Researcher: The target is precorrin-6A reductase from Ascidiaceihabitans, possibly just one domain of it. The binder is a 93-residue minibinder.

Target sequence: MHIAMKLLLIAGMGESVDLAQSLSTLPGIEVVAVTEGRAVARAKPPVRVHEGGFHDDRAFADFLRQEAFDLVIDAAHPFQFSLGRVARATGQGYLRASRDLWPENPGYILRPTLADVVACLPHDAHVFAVTGRGSLAAFENRPDVTVHCRQLTRHDDPFPLPLGGFVFGAGPFSVEDEIATFQALGITHLVLRNGGSVMGHSKLAAAARVGVQVAMITAPRWNIPADAQMSFADILKQVKSYASH

Starting binder: GRSSSELASEIAKLYEQYLKLIEIAEKFGAGPDDDEFNEELEDLPAGVSKVRDEVRGSEEASEELKEAVDSLAFKVLLFLYPFYFFGLSFSSS

This is the structural model for those sequences.
């Protein structure tokens, strides 16, 4: 005899989509997905997806009440906790999926915000920023810093800071590509979030090879209890255990 | 606030960025794990939301401008979600 179980999946990473696909194969498990932040890109998992996001916390809380989920699996990006915060506040069963983040080497500048990273930069630093063009405002109080901002999409917009420019390229970028870029631009500091992506790791390798200082924005601590966090594999194992029983 | 002409120009720029992100996703089968792609993708909804709020808060904005920004907001939402909802497949292999 199987107990039907209704899950909400907050999908914010590629692993989240893979998890949805795996969960959809389990007997007695109904999965509804919502997205937070970055879109899942390519596959249509065979699960119901709630369209259109949520106007505010109340709209999401109402959705949770109406759907009566047994468990919320929060697989949002490590830097996002908007929907998960509301879900935890309702008293729902809740698990946060953890991605393996890049090791935070003691030689890195490690700070919780971009503003804190910028404050630590030495005078006249040459920054390679992979924090998006929207982040450039954080450098406005450091006109001495030269900022080279990675952009995948080409555009003619003026650079908004006194020193630097956009660095266009439509990836993926090899370690050798990144080394060449760092050397051509005289990069002294690599500024990035610890998102843990496989493709982003090439920049860390390049920085190590050519002596570029890594200045990394650490993933927020969301005050989620340790027993409510686990790997994607362990979440799948736990849900499979329910489906068996 | 910005004039109607400035807002229209910003909407057009955001729409061009949207189209370029679709092209990149098609070319690379862009995985959501590319931090640089995801950082740039995150900027698009924020930019659209800011312009939408500005247009909706303007007593002087034409109905055509309001419709344009709402249409863009819908397209940006579909870009973030359409790979799920409509069975679209990009040639990524």
């Amino acid at each position: 005899m199987h107990i039907a179980m209704k899950l909400l999946l907050i999908a914010g990473m590629g692993e989240s989509v893979d998890l949805a696909q795996s969960l959809s194969t389990l007997p007695g498990i109904e999965v509804v997905a919502v997205t937070e932040g970055r879109a899942v890109a390519r596959a249509k998992p065979p699960v119901r997806v709630h369209e259109g996001g949520f106007h505010d916390d109340r709209a999401f809380a109402d959705f949770l009440r109406q759907e009566a989920f047994d468990l919320v699996i929060d697989a949002a990006h490590p830097f996002q906790f908007s929907l998960g915060r509301v879900a935890r506040a309702t008293g729902q069963g809740y698990l946060r999926a953890s991605r393996d983040l890049w090791p935070e080497n003691p030689g890195y500048i490690l700070r919780p915000t971009l503003a804190d990273v910028v404050a630590c930069l030495p005078h006249d630093a040459h920054v390679f920023a992979v924090t998006g063009r929207g982040s450039l405002a954080a450098f406005e109080n450091r006109p001495d810093v030269t900022v080279h901002c990675r952009q995948l999409t080409r555009h003619d917009d003026p650079f908004p800071l006194p020193l630097g420019g956009f660095v266009f390229g439509a990836g993926p970028f090899s370690v050798e590509d990144e080394i060449a870029t760092f050397q051509a631009l005289g990069i002294t500091h690599l500024v990035l979030r610890n998102g843990g992506s496989v493709m982003g790791h090439s920049k860390l390798a390049a920085a190590a090879r050519v002596g570029v200082q890594v200045a990394m924005i650490t993933a927020p601590r969301w005050n989620i209890p340790a027993d409510a966090q686990m790997s994607f594999a362990d979440i799948l194992k736990q849900v499979k255990s329910y489906a068996s029983h | 606030g910005r004039s109607s002409s400035e807002l229209a120009s910003e909407i057009a720029k955001l729409y061009e960025q949207y189209l370029k992100l679709i092209e990149i996703a098609e070319k690379f089968g862009a995985g959501p794990d590319d931090d640089e792609f995801n950082e740039e993708l995150e900027d698009l909804p924020a930019g659209v939301s800011k312009v939408r709020d500005e247009v909706r808060g303007s007593e002087e904005a034409s109905e055509e401008l309001k419709e344009a920004v709402d249409s863009l907001a819908f397209k940006v939402l579909l870009f973030l979600y359409p790979f799920y909802f409509f069975g679209l497949s990009f040639s990524s292999s």

Where does it sit?

Modeller: On a site made mostly of loops. The binder's first helix lies along target L152 to R154, while the following loop and acidic second helix face target R38, R99, R193 and K203. All structures and outcomes here come from computer prediction, with nothing measured in an assay. Each variant is compared with the parent, meaning the best design so far.

Researcher: What's the binding verdict on N38F?

Modeller: No real change is predicted, so the parent stays. In the second helix, asparagine rests against target R38. Phenylalanine meets target H77, F79 and Q80 instead and the binder shifts, apparently trading one set of contacts for another.

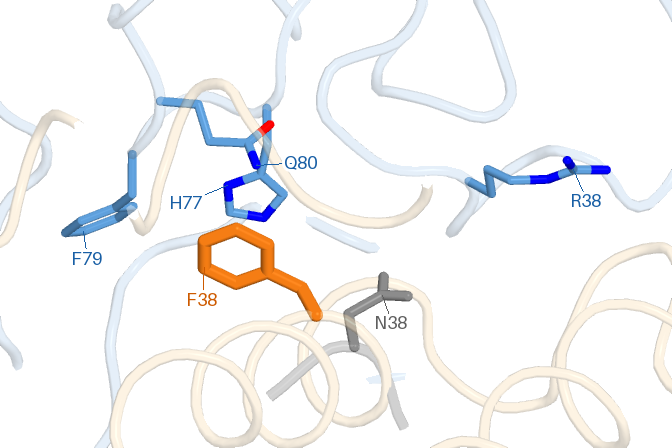
N38F near target R38, H77, F79 and Q80, with the old side chain gray, the new one orange and target residues blue. Here and below, any dashes link polar atoms that lie close in one sampled model; the discussion ignores those that don't recur across predictions.

Researcher: Which direction does binding move with D34S?

Modeller: Upward in the prediction, making this the parent. The loop aspartate only grazes target M199. Serine grazes target L152 as well, and the pose adjusts. A small neutral residue may suit these hydrophobic neighbours better than a charge does.

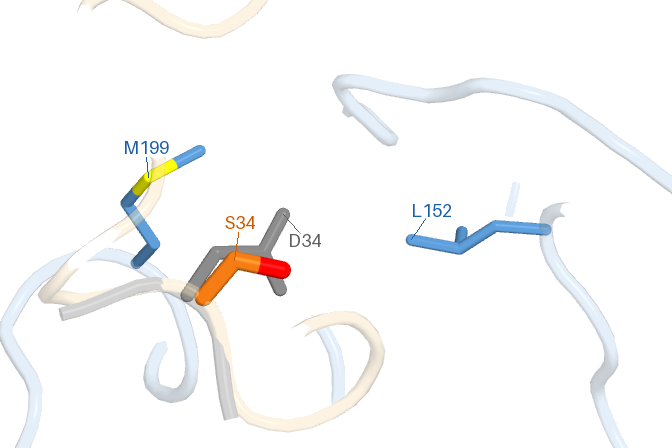
D34S beside target L152 and M199.

Researcher: Should I prioritize G31M when choosing which binders to make?

Modeller: No, predicted binding falls. This loop glycine lightly brushes target A39, and with methionine the binder can't be placed reliably. The loop may need glycine's flexibility or small size.

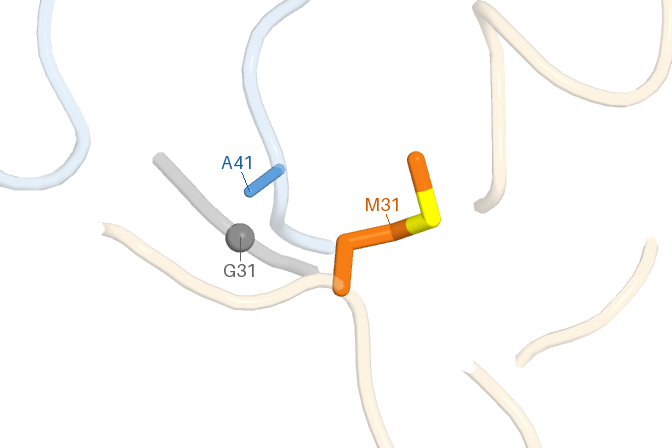
G31M near target A41.

Researcher: True or false: with D33N, the binder no longer binds as well as the parent.

Modeller: True, it is predicted to bind less well, and its pose is uncertain. The loop aspartate forms a salt bridge with target R99, though it also lies near the negative target E15. Asparagine keeps the shape without the charge, so the attraction probably outweighs the repulsion.

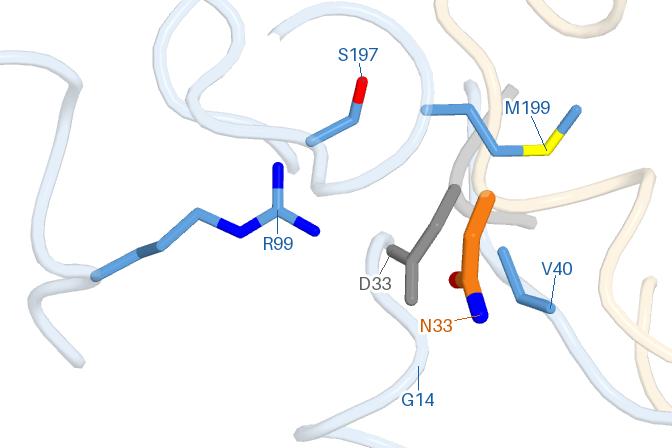
D33N among target G14, V40, R99, S197 and M199.

Researcher: Does Y81L leave binding better or worse?

Modeller: Worse, as modelled, with no dependable pose. The tyrosine, in a loop late in the binder, only skims target T35 to G37. Such faint contacts don't explain the loss.

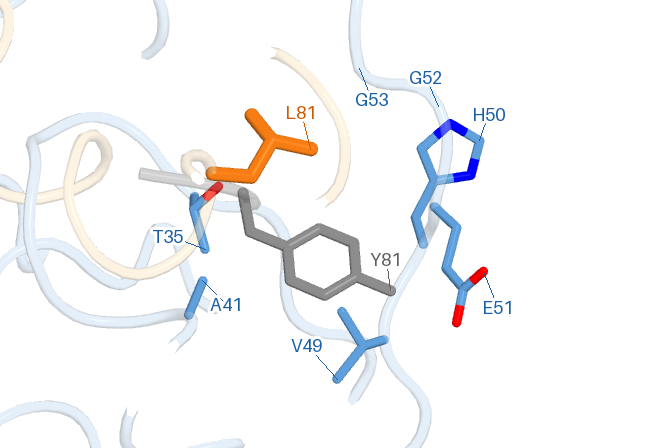
Y81L laid onto the earlier pose, near target T35, A41 and V49 to G53.

Researcher: What's the verdict on K20Q?

Modeller: Favorable: predicted binding is stronger, and this becomes the parent. In the first helix, lysine lies against target T153. Glutamine keeps that contact and hydrogen-bonds to the backbone of target R154, a bond the starting design had but the parent lacked. A long, neutral amide plausibly suits a spot next to an arginine.

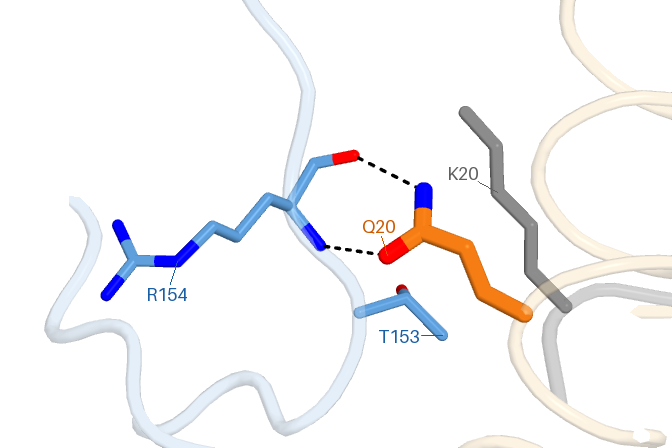
K20Q beside target T153 and R154.

Researcher: Which way does binding go with E40P?

Modeller: Sharply downward in the prediction, with no trustworthy pose. This second-helix glutamate hydrogen-bonds to the backbone of target L152 and T153, and to the T153 side chain. Proline can't make those bonds and probably distorts the helix too.

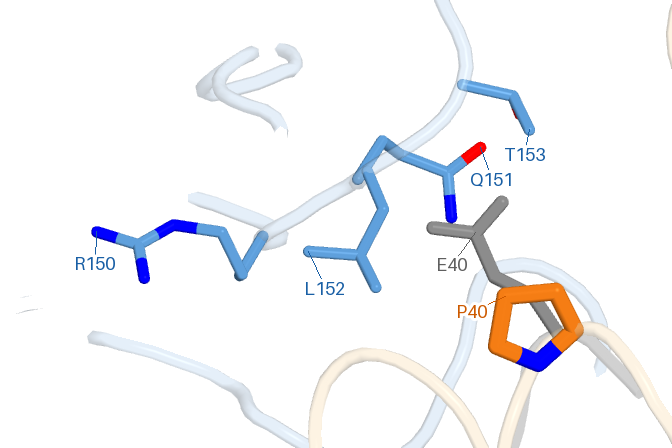
E40P laid onto the earlier pose, beside target R150 to T153.

Researcher: Should I prioritize E39D+S92P?

Modeller: Yes, predicted binding rises, and both changes carry forward. In the second helix, the shorter aspartate keeps the salt bridge to target R193 and the contact with target G132, but leaves T131. Position 92, near the binder's end, has no consistent target contact either way. As the pose shifts, binder D35 gains a hydrogen bond to target H77, while binder E36 loses its salt bridge to target R150. Neither change can be credited alone.

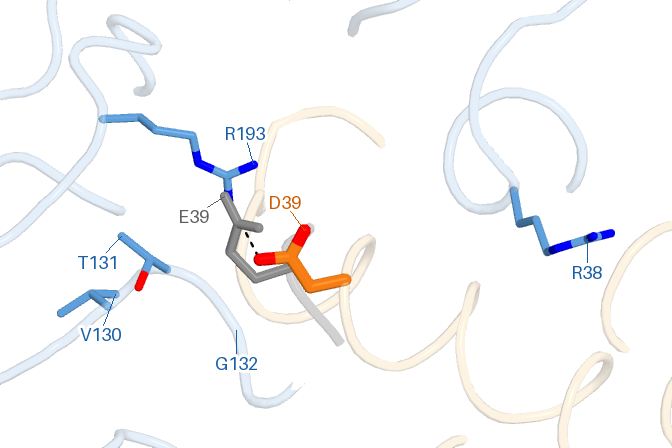
E39D with target R38, V130, T131, G132 and R193.

Researcher: True or false: E36W+P45Q binds less well than the parent.

Modeller: True, and the predicted drop is large. Both positions are in the second helix. Tryptophan keeps glutamate's contacts with target V130 and L152 but loses the salt bridge to target K203. Glutamine gives up proline's faint contact with target R38. Binder D33 also loses its bridge to target R99. The lost charge pairs are a likely cause.

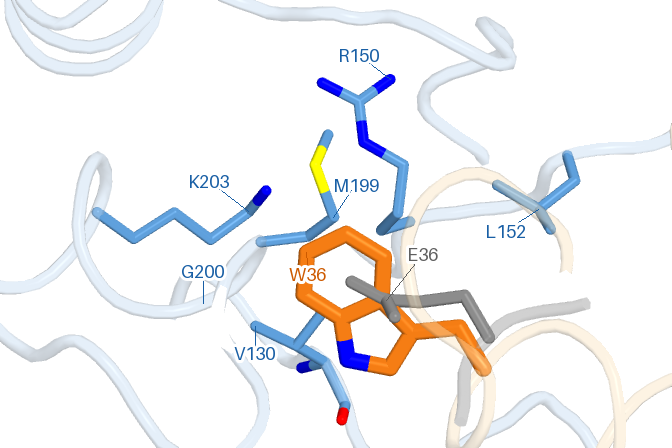
E36W among target V130, R150, L152, M199, G200 and K203.

Researcher: Tell me whether E36S+F37V leaves binding better or worse.

Modeller: Far worse by prediction, and the binder's placement is unresolved. Serine has neither the charge nor the reach to pair with target K203. Next door, phenylalanine only brushes target A39 and L152, though it might support the binder's own fold. Either change could contribute.

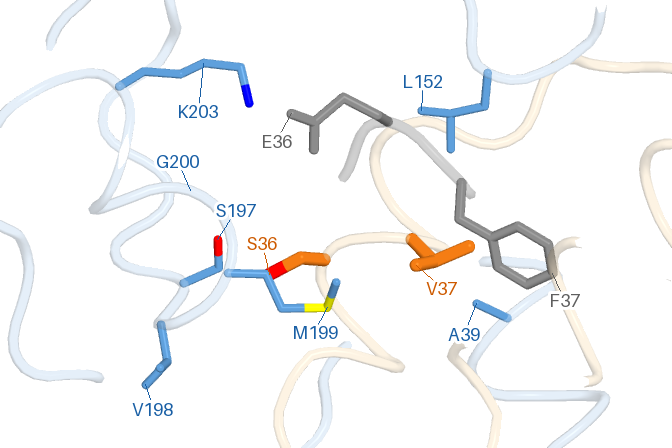
E36S+F37V laid onto the earlier pose, near target A39, L152, S197 to G200 and K203.

Researcher: And the verdict on E36G+F79W?

Modeller: Unfavorable: much weaker predicted binding. Glycine loses target V130 and K203, hardly reaches L152, and may loosen the helix. In the binder's late loop, tryptophan loses the contact and backbone hydrogen bond that phenylalanine makes with target R42. Each replacement of binder E36 has come with another change, but their shared failure suggests the glutamate matters.

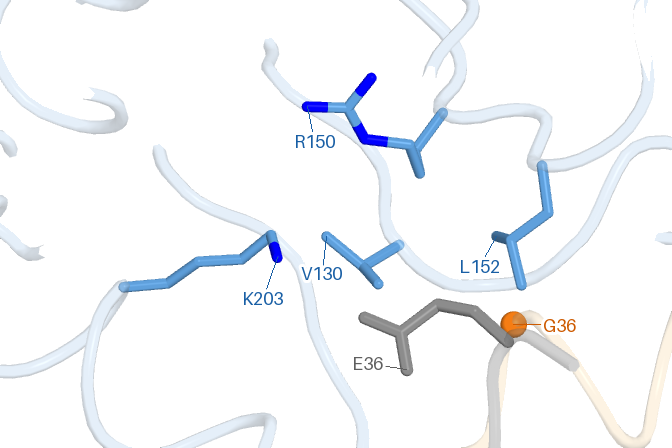
E36G near target V130, R150, L152 and K203.

Researcher: Where does D35F take binding?

Modeller: Steeply down, the prediction says, leaving no credible pose. Early in the second helix, aspartate hydrogen-bonds to target H77. Phenylalanine can't replace that bond and is probably too bulky for this polar spot.

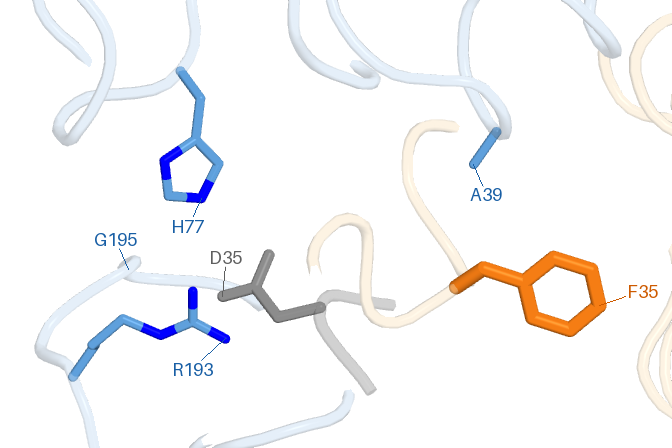
D35F laid onto the earlier pose, near target A39, H77, R193 and G195.

Researcher: Is D39E+E42L worth prioritizing?

Modeller: No, binding is expected to fall. Restoring glutamate at 39 keeps the bridge to target R193 and regains target T131. One helical turn on, leucine loses glutamate's salt bridge and hydrogen bond with target R38, and only skims target G37 and Q80. That looks costly, but the return to E39 may share the blame.

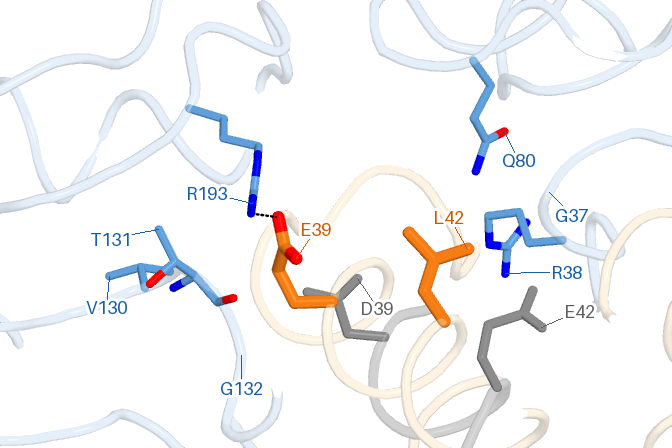
D39E+E42L with target G37, R38, Q80, V130 to G132 and R193.

Researcher: True or false: Q20N no longer binds as well as the parent.

Modeller: True, it is predicted to bind far less well, with no convincing pose. Glutamine lies along target T153 and R154 and bonds to the latter's backbone. Asparagine offers the same amide one carbon shorter, so reach seems to matter.

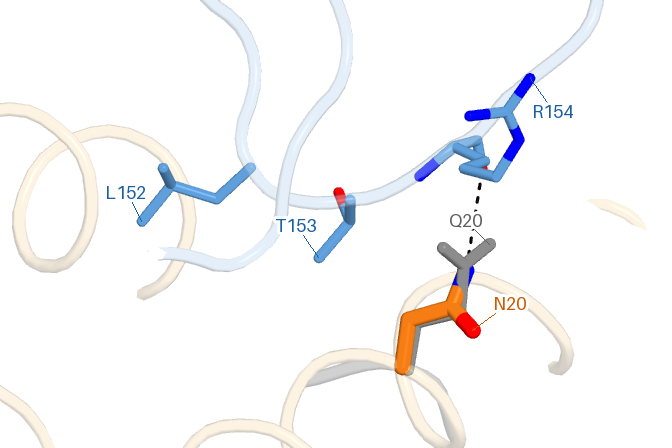
Q20N beside target L152, T153 and R154.

Researcher: Better or worse with I24K+P32Y?

Modeller: Much worse, as computed. In the first helix, isoleucine sits against target L152 and A170. Lysine gains target T153 and a hydrogen bond to the L152 backbone, but loses A170. In the loop, proline nestles against target G14, V40 and A43, whereas tyrosine meets target M199 instead. A charge on a hydrophobic patch or a rearranged loop could each be responsible.

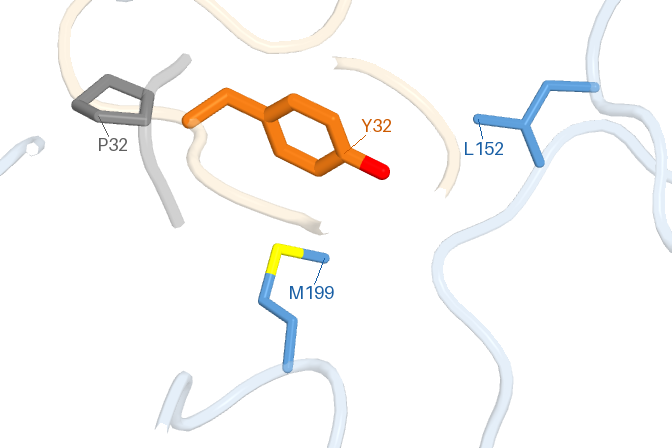
P32Y near target L152 and M199, with the old binder laid onto the new pose.

Researcher: What's the binding verdict on K27I+P45R?

Modeller: Favorable: stronger predicted binding, so this is the new parent. At the end of the first helix, lysine has no lasting target contact, while isoleucine lightly meets target R42 and A170 to P172. In the second helix, proline just brushes target R38, while arginine lies against target G37 and hydrogen-bonds to its backbone. Removing a helical proline may also help, but the two effects can't be separated.

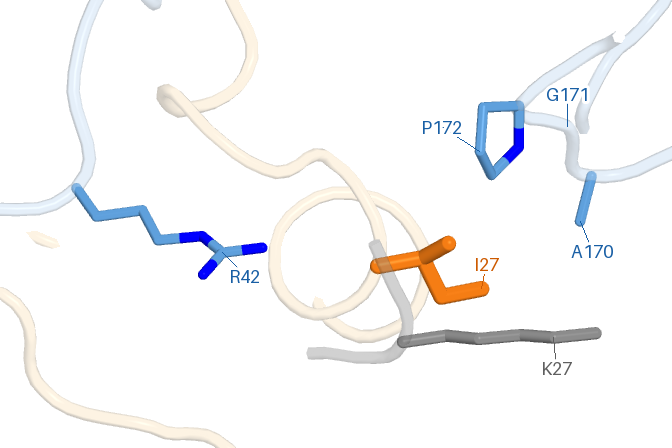
K27I near target R42, A170, G171 and P172.

Researcher: Which direction does binding move with I24L+N38F?

Modeller: Downward in the prediction. Leucine keeps target L152 and A170 but loses T153. Phenylalanine touches target R38 and V40, but loses asparagine's hydrogen bond to the target A39 backbone. N38F alone was about neutral earlier, but that parent lacked this bond, so leucine isn't necessarily the cause.

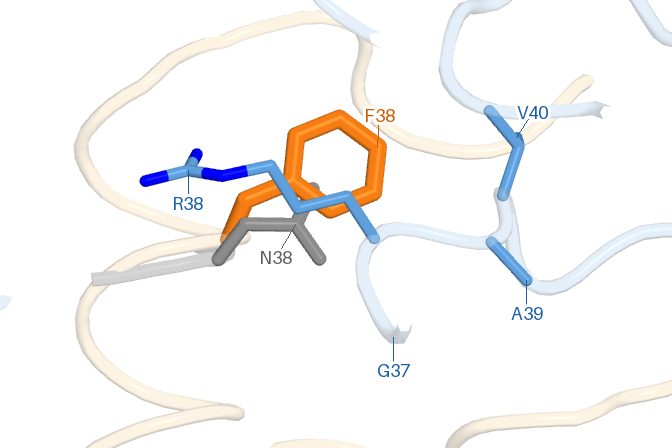
N38F beside target G37, R38, A39 and V40.

Researcher: Should I prioritize Y81H+F85V?

Modeller: No particular reason; predicted binding is about unchanged, and the parent stays. In the late loop, tyrosine grazes target V40, while histidine meets target V49 and hydrogen-bonds to target E51. Valine gives up phenylalanine's contacts with target T35 and V40 and only skims R42. The gain and loss may cancel.

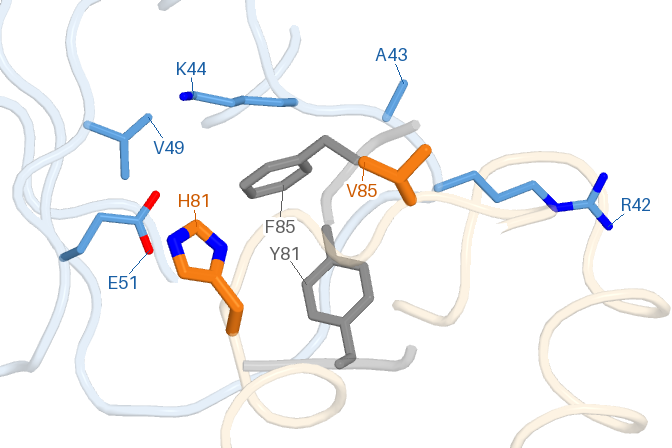
Y81H+F85V near target R42, A43, K44, V49 and E51, with the old binder laid onto the new pose.

Researcher: Which design is best overall?

Modeller: The one carrying K20Q+K27I+D34S+E39D+P45R+S92P. It is predicted to bind far better than the start, and its modelled interface is confident.

Final binder: GRSSSELASEIAKLYEQYLQLIEIAEIFGAGPDSDEFNDELEDLRAGVSKVRDEVRGSEEASEELKEAVDSLAFKVLLFLYPFYFFGLSFSPS

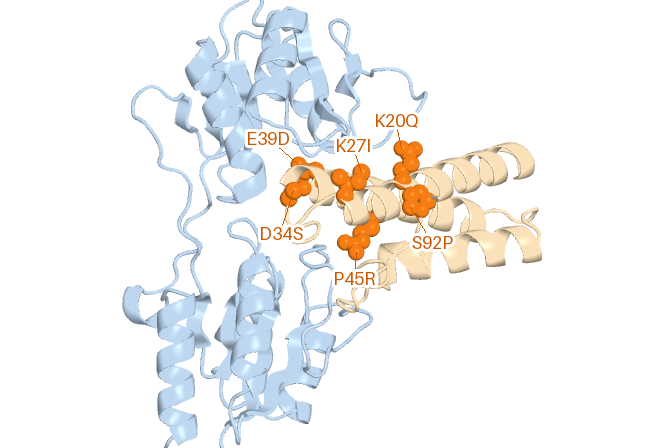
The final complex, with the target pale blue, the binder pale orange and side chains that differ from the start as orange spheres.

Researcher: So what does this target want from a binder?

Modeller: The predictions favor acidic side chains facing its basic ones: binder D33 to target R99, D35 to R38 and H77, E36 to K203, and D39 to R193. They also favor polar groups that reach exposed target backbone: binder E40 to L152 and T153, and Q20 to R154. Binder I24 covers the hydrophobic patch at target L152 and A170, and the loop does well with glycine at 31 and serine at 34. Binder I27 and R45 are supported only as a pair, as are D39 and P92.

The predictions argue against removing the charge at binder position 33, shortening Q20, or putting methionine at 31, phenylalanine at 35, proline at 40 or leucine at 81. Replacing E36 also looks risky, though that evidence comes only from paired changes.